The target is a phosphohistidine phosphatase from Pasteurellaceae, possibly a single domain of it.

Target sequence: MRIFIMRHGEAEMAAKSDAERNLTVHGIRQAEEQGLWLSEAANHIDKVIVSPYNRALQSYDHLAGKTETRLPLEIETWEAVTPYGNSTIVVDYLATLHKEGVKNVLIVSHLPFVEDLVTALCESPQQVGFSTGTIAEIEWEGEEGEFICSHRPEI

Starting binder: QEKPRIYPIPSKSKLIILVSYKAGGHTMLYAKEYEEGESVEYDEEELLKEARESFEEFKRRYLGQ

Folding the sequences together gives this model.
């Protein structure tokens, strides 16, 4: 199973609450660039799991608006992939998806969670270095996964 | 587009019941953990209510709603 783990794009500092911080214009362009990159990286995504924070949802929406990759009609929104979410239960869900024959998963989340999830899947710290908009690719078959690469936006 | 799905997912020493339901044009996920040896008795309607209330609390606490 291929797992694409994305940190949201650059977000504005000013908001009513942290979870309501929107992407900057630059953050939107980062998400769009990663959508174009995803077109070359994968032909389809079977499952999309996104944090309910505005900047994560917006990152997915702008990525989806630019990608040629076939995406699912509906996304899954889950508190477990928020900044201080639960990587253990996310891995258990990914194991269930793997048994069901899911091949390609996209997760849109935040620091520190994206590093925590990579560590949990690979069973060792990989220190990807998630700047905004970065996508890491993990190959995982239900146990000790392999960090394949990361791609950060050029802008 | 469908009614809620409520089903167990495998975990090492826990039972996890996953609740999947529609809200705001998205599929929402909620997970309830049961410790090893704990009696797992649930009413699907009550568990769905718990899932929705958990997200409403999350919205108030973190989304300012």
């Amino acid at each position: 199973m291929r797992i694409f783990i994305m940190r949201h794009g650059e977000a504005e500092m000013a908001a009513k609450s942290d979870a309501e911080r929107n992407l900057t214009v630059h953050g939107i362009r980062q998400a769009e660039e990663q959508g174009l990159w995803l077109s070359e990286a994968a032909n389809h995504i079977d499952k999309v799991i996104v944090s309910p924070y505005n900047r994560a949802l917006q990152s997915y929406d702008h990525l989806a608006g630019k990608t040629e990759t076939r995406l699912p009609l509906e996304i899954e929104t889950w508190e477990a992939v928020t900044p201080y979410g639960n990587s253990t239960i996310v891995v258990d869900y990914l194991a269930t998806l793997h048994k069901e024959g899911v091949k390609n998963v996209l997760i849109v989340s935040h620091l520190p969670f994206v590093e925590d999830l990579v560590t949990a899947l690979c069973e060792s710290p990989q220190q990807v270095g998630f700047s905004t908009g970065t996508i890491a690719e993990i190959e995982w078959e239900g146990e000790e996964g392999e960090f394949i690469c990361s791609h950060r936006p050029e802008i | 587009q469908e009614k809620p799905r409520i089903y167990p997912i495998p975990s090492k020493s826990k039972l996890i019941i996953l609740v999947s339901y529609k809200a705001g044009g998205h599929t929402m996920l909620y997970a309830k953990e049961y410790e090893e040896g704990e009696s797992v008795e649930y009413d699907e309607e009550e568990l769905l209510k718990e899932a929705r209330e958990s997200f409403e609390e999350f919205k108030r606490r973190y989304l300012g709603q």

All structures and binding effects described here are predicted by computation, and none has been measured in a laboratory.

The predicted effect of S54R on binding, judged against the starting binder as parent, is a reduction. In the binder's helix, S54 grazes target E79, but the arginine finds no stable partner. Binder R61 gains a salt bridge to E79, while binder I9, S11 and I16 give up contacts around target D92 and T96, which may outweigh that gain.

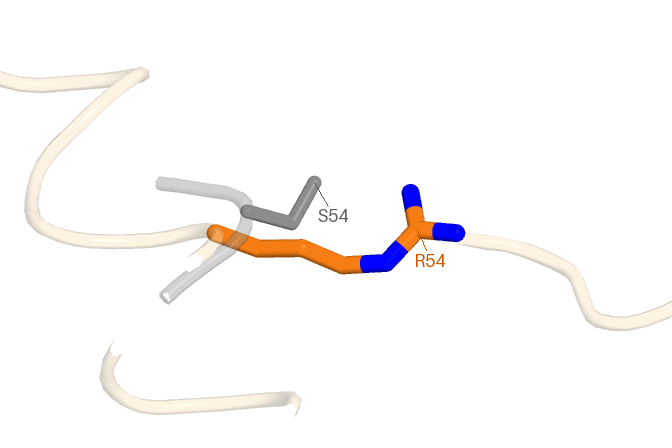
S54R, with the parent overlaid on the new pose, has the old side chain in gray and the new in orange; target residues, blue in other close-ups, are too distant to appear. Only one of the repeated predictions is pictured each time, with dashes for its possible hydrogen bonds; the text follows the consensus of the predictions, so the two can differ.

Against the parent, the L63T variant roughly ties on predicted affinity. The helix leucine rests on target A19, whereas threonine only brushes target S17 and E20. Binder Y62 picks up A19, perhaps compensating. The parent is kept.

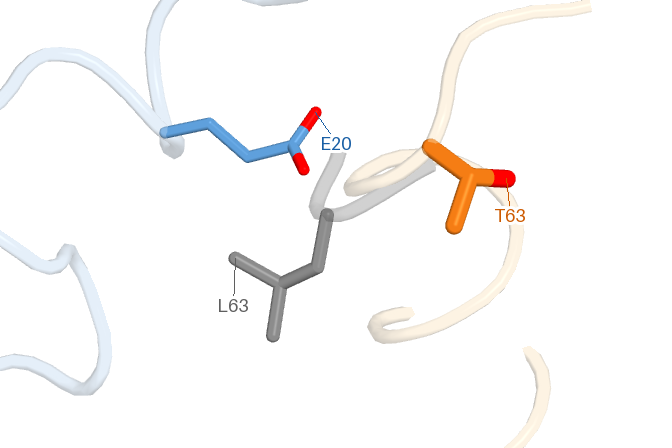
L63T beside target E20, with the parent overlaid on the new pose.

The next design, I16R+L18Y+E33L, is a large predicted regression. In the parent, these strand positions cover target I89, D92 and Y93. The variant has no reliable modelled placement. Adding charge and bulk to a largely nonpolar patch may be responsible, but no edit can be singled out.

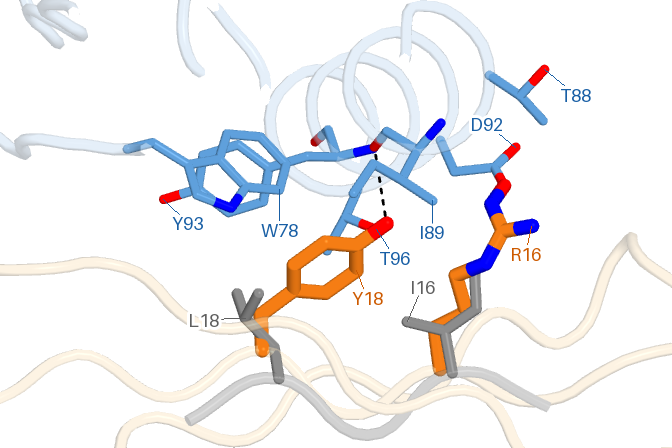
L18Y and I16R among target W78, I89, D92 and Y93.

When you put T27Y into the binder, predicted affinity holds about level. Position 27 lies in the third strand, which pairs through backbone hydrogen bonds with target I75 and T77. Tyrosine preserves that pairing and the contact with target E76, and exchanges a hydrogen bond to target E74 for packing, apparently an even trade. T27 stays.

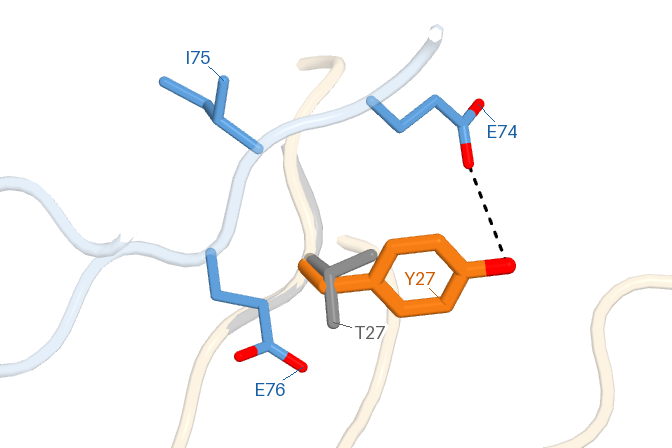
T27Y alongside target E74, I75 and E76.

The computed effect of I9T+I16W+K22Y on binding is a large reduction. In the parent, loop residue I9 lies against target D92, Y93 and T96, while on the second strand I16 meets target I89 and D92 and K22 pairs with target E74. The edits shrink one nonpolar side chain, enlarge another and remove a charge. With the bound arrangement uncertain, their individual costs are unknown.

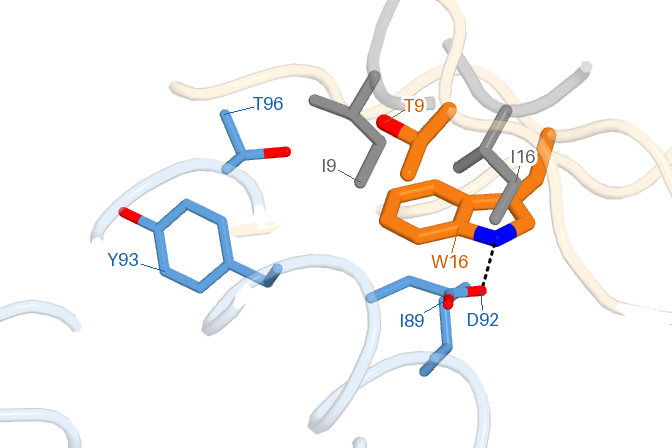
I16W and I9T with target I89, D92, Y93 and T96.

Against the parent, E33D+S54N+F58L loses heavily on predicted affinity. The ring of F58 reaches from the binder's helix to target P52, Y53, E79 and T82, and leucine retains only E79. Binder D33 lets go of target I89, while N54, like the serine, hardly reaches E79. Losing the ring is a plausible cause, though this design does not isolate it.

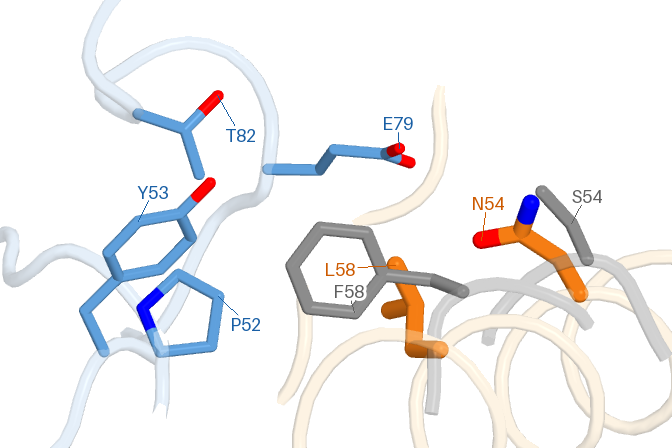
F58L and S54N facing target P52, Y53, E79 and T82.

I9V+S11K+F58I registers as a steep regression in modelled binding. In the binder's loop, valine keeps target D92 but loses Y93 and T96, and lysine forfeits the serine's hydrogen bond to D92. I58 only skims target P52 and E79. The binder also shifts, and its helix loses contact with target S17 and A19, suggesting that support has weakened on both sides of the paired strand.

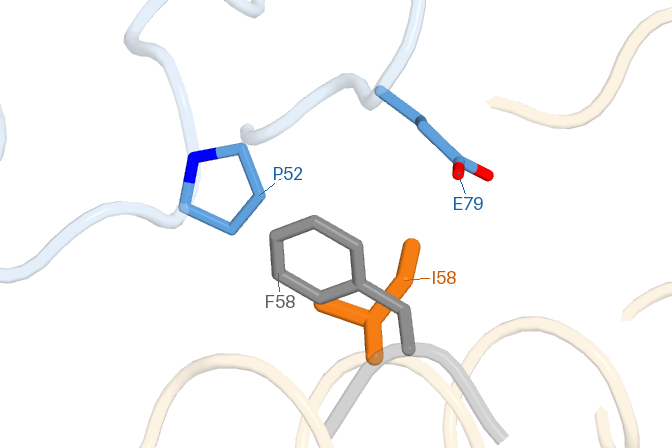
F58I near target P52 and E79, with the parent overlaid on the new pose.

When you put I9Y+T27L+F58I into the binder, expected affinity falls sharply. The edits enlarge the loop residue facing target Y93, remove the hydroxyl that bonds to target E74, and take the ring away from target P52 and Y53. No dependable bound structure emerges, so new contacts cannot explain the loss.

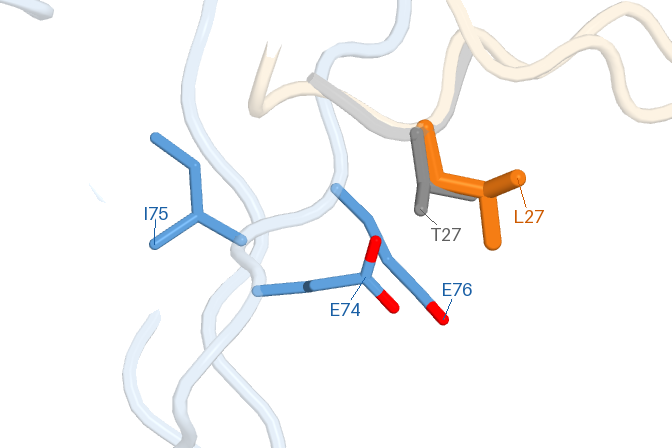
T27L with target E74, I75 and E76.

The predicted effect of F58I alone, judged against the parent, is a large reduction in binding. Isoleucine holds target P52 but loses Y53, E79 and T82. Binder Y62 settles against target A19 and Y53 without making up the difference. This isolates position 58 and suggests that a broad aromatic face spans the surface better than a smaller, branched side chain.

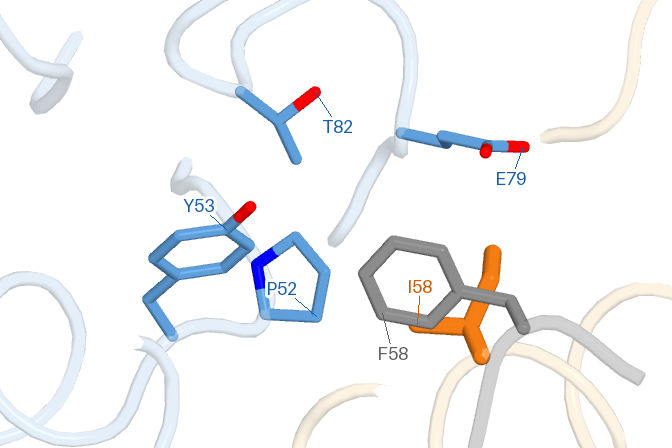
F58I opposite target P52, Y53, E79 and T82.

Against the parent, still the starting binder, T27I wins on predicted affinity. The backbone pairing with target I75 and T77 persists, and isoleucine lies against target E74 and E76, giving up the hydrogen bond to E74. Tyrosine makes similar contacts without a gain, so contacts alone do not explain this. Isoleucine may succeed by combining threonine's strand-favoring beta branch with a nonpolar surface for the glutamates' methylene groups. This design becomes the parent.

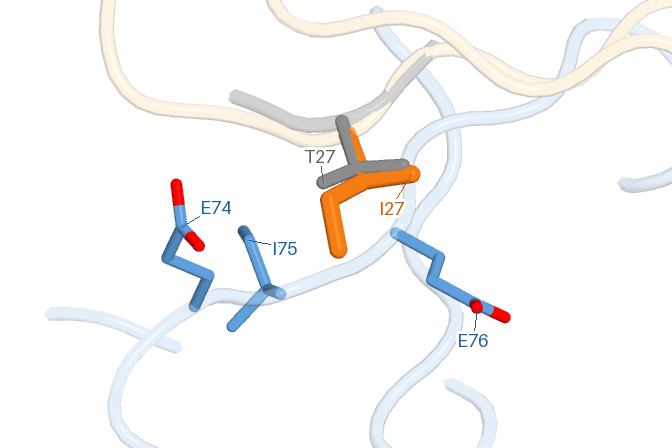
T27I alongside target E74, I75 and E76.

L18Y+K22T+L63Q is a large computed regression from the new parent. There, binder L18 nestles against target W78 and Y93, K22 forms a salt bridge with target E74, and L63 touches target A19 and E20. The variant cannot be placed reliably. Added polarity at either leucine site and the missing charge could each contribute.

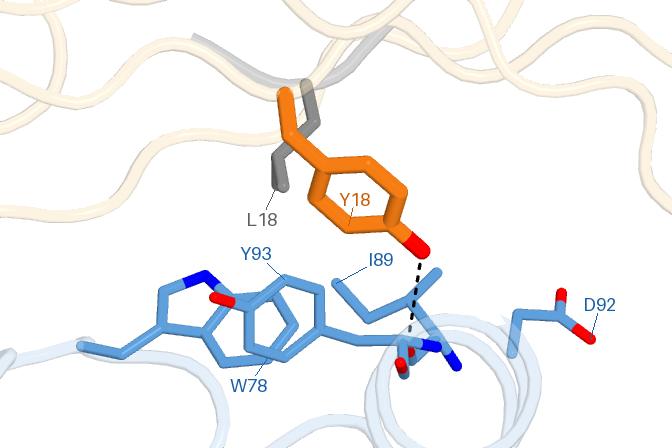
L18Y among target W78, I89, D92 and Y93.

When you put S54R into the binder carrying I27, predicted affinity falls a long way. Arginine again loses the serine's light touch on target E79 and finds no lasting substitute. Binder F58 and Y62 gain packing, but I9, M28 and E33 part from target T96, T77 and I89, respectively. The cost may lie in this redistribution.

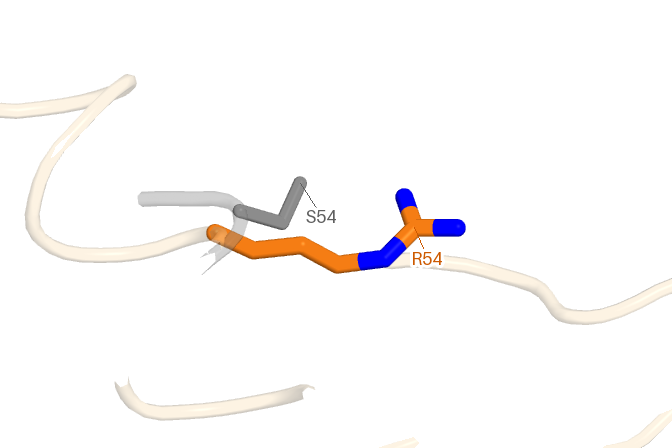
S54R with the parent overlaid on the new pose and no target residue near enough to draw.

The modelled effect of Y7R+H26Y+A31S on binding, judged against the parent, is an improvement. On the binder's first strand, a tyrosine that scarcely reaches target Y93 becomes an arginine paired with target E100. On the third, Y26 covers target I75 and T77 as histidine does, and S31 trades alanine's contact with target I89 for packing and a hydrogen bond to target W78. Among other adjustments, binder F58 leaves target Y53 and gains L57 and T77. The new polar pairings plausibly help, though the credit belongs to the set. All three edits are carried forward.

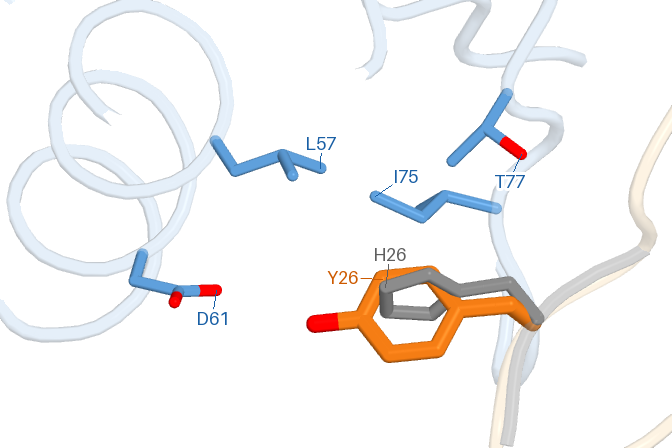
H26Y with target L57, D61, I75 and T77.

Against this parent, the S54R variant about ties on predicted affinity. Here arginine turns the serine's marginal contact into a salt bridge with target E79, and the other contacts stay intact. That may be why it is tolerated in this setting, although the bridge perhaps only repays the cost of ordering and desolvating a long side chain. The edit is not kept.

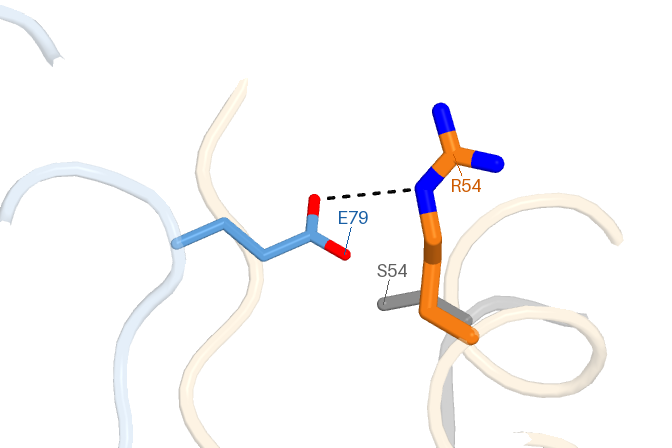
S54R beside target E79.

E35P+G37E+S54R amounts to essentially no change in expected binding. Binder loop positions 35 and 37 make no lasting target contact before or after, and R54 again pairs with target E79. Binder R61 releases target A19, P52 and N54, while Y62 takes over the hydrogen bond to the P52 backbone. These exchanges seem to cancel, and the parent stands.

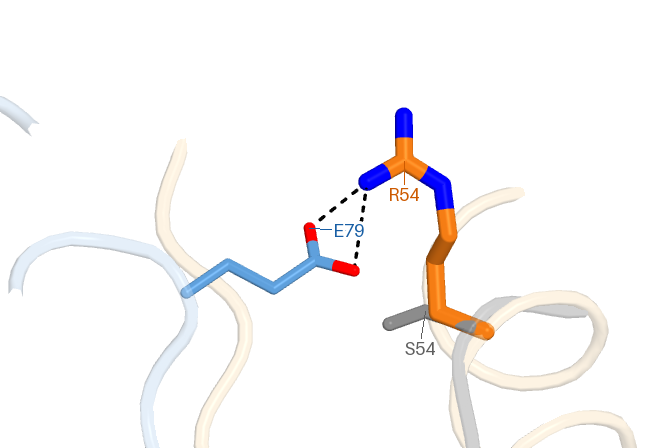
S54R, in the combined variant, with target E79.

When you put R7D+I16K+Y26T into the binder, computed affinity drops steeply. No trustworthy placement results, so any explanation rests on the parent. Aspartate would face the like charge of target E100, lysine would bring a charge against target I89, albeit near D92, and threonine would cover less of target I75 and T77.

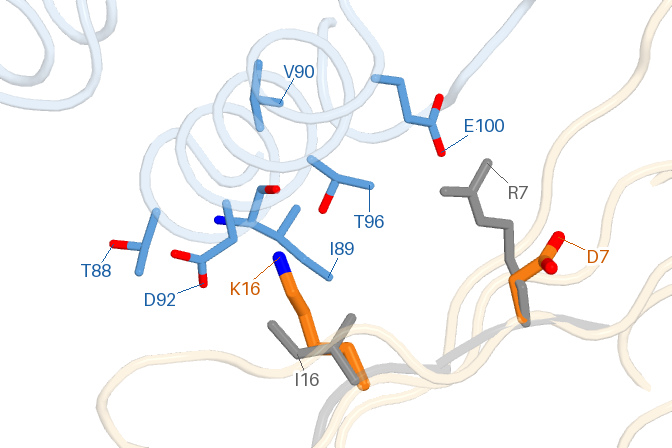
I16K and R7D, laid onto the parent's pose, near target I89, D92, T96 and E100.

The predicted effect of I27E+L29K+E33D on binding is a large reduction, with no well-defined bound structure. Judging from the parent, glutamate would sit beside the acidic target E74 and E76. Lysine would replace a leucine lodged against target E76, W78 and Y93, and the shorter aspartate might miss target N86 and I89. Any of these could unsettle the binder's third strand.

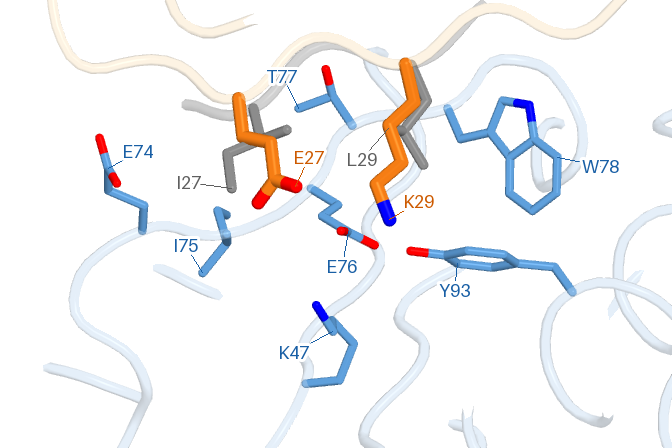
L29K and I27E, laid onto the parent's pose, near target E74, E76, W78 and Y93.

The best design overall carries Y7R+H26Y+T27I+A31S. It is predicted to bind far better than the starting binder, and its interface is modelled with confidence.

Final binder: QEKPRIRPIPSKSKLIILVSYKAGGYIMLYSKEYEEGESVEYDEEELLKEARESFEEFKRRYLGQ

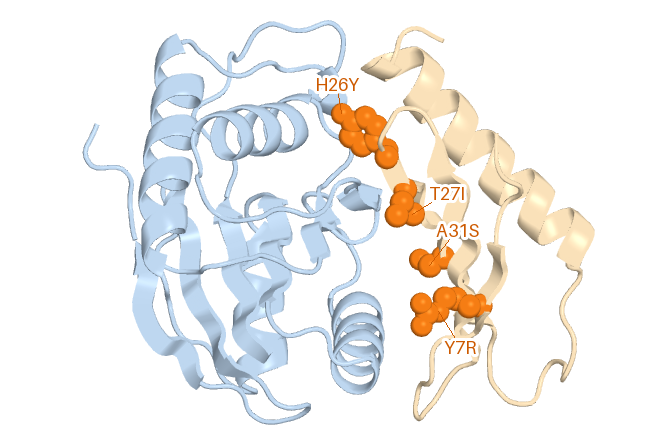
The final complex, with the target pale blue, the binder pale orange and the side chains that differ from the start as orange spheres.

The predictions favor a binder that pairs a strand with target I75 and T77 through the backbone of positions 27 and 29. Isoleucine is the best residue tried at 27. Beside this pairing, the binder's aliphatic I9, I16, L18 and L29 cover the target surface around W78, I89, D92 and Y93. From the binder's helix, phenylalanine at 58 anchors on target P52, with R61 and Y62 engaging the neighboring surface around target N54.

Around this core, the favored binder offers matched polar groups: R7 for target E100, K22 for E74, S11 for D92, S31 for W78 and E33 for N86. Its Y26 lays a ring over the target strand, though the benefit of R7, Y26 and S31 is predicted only as a group.

The predictions argue against a smaller aliphatic residue at binder position 58, and against combinations that put charged or bulkier groups into the nonpolar patch or acidic groups opposite the target's glutamates. Arginine at binder position 54 is neutral at best, even when it forms a salt bridge, and costly in the designs where it does not.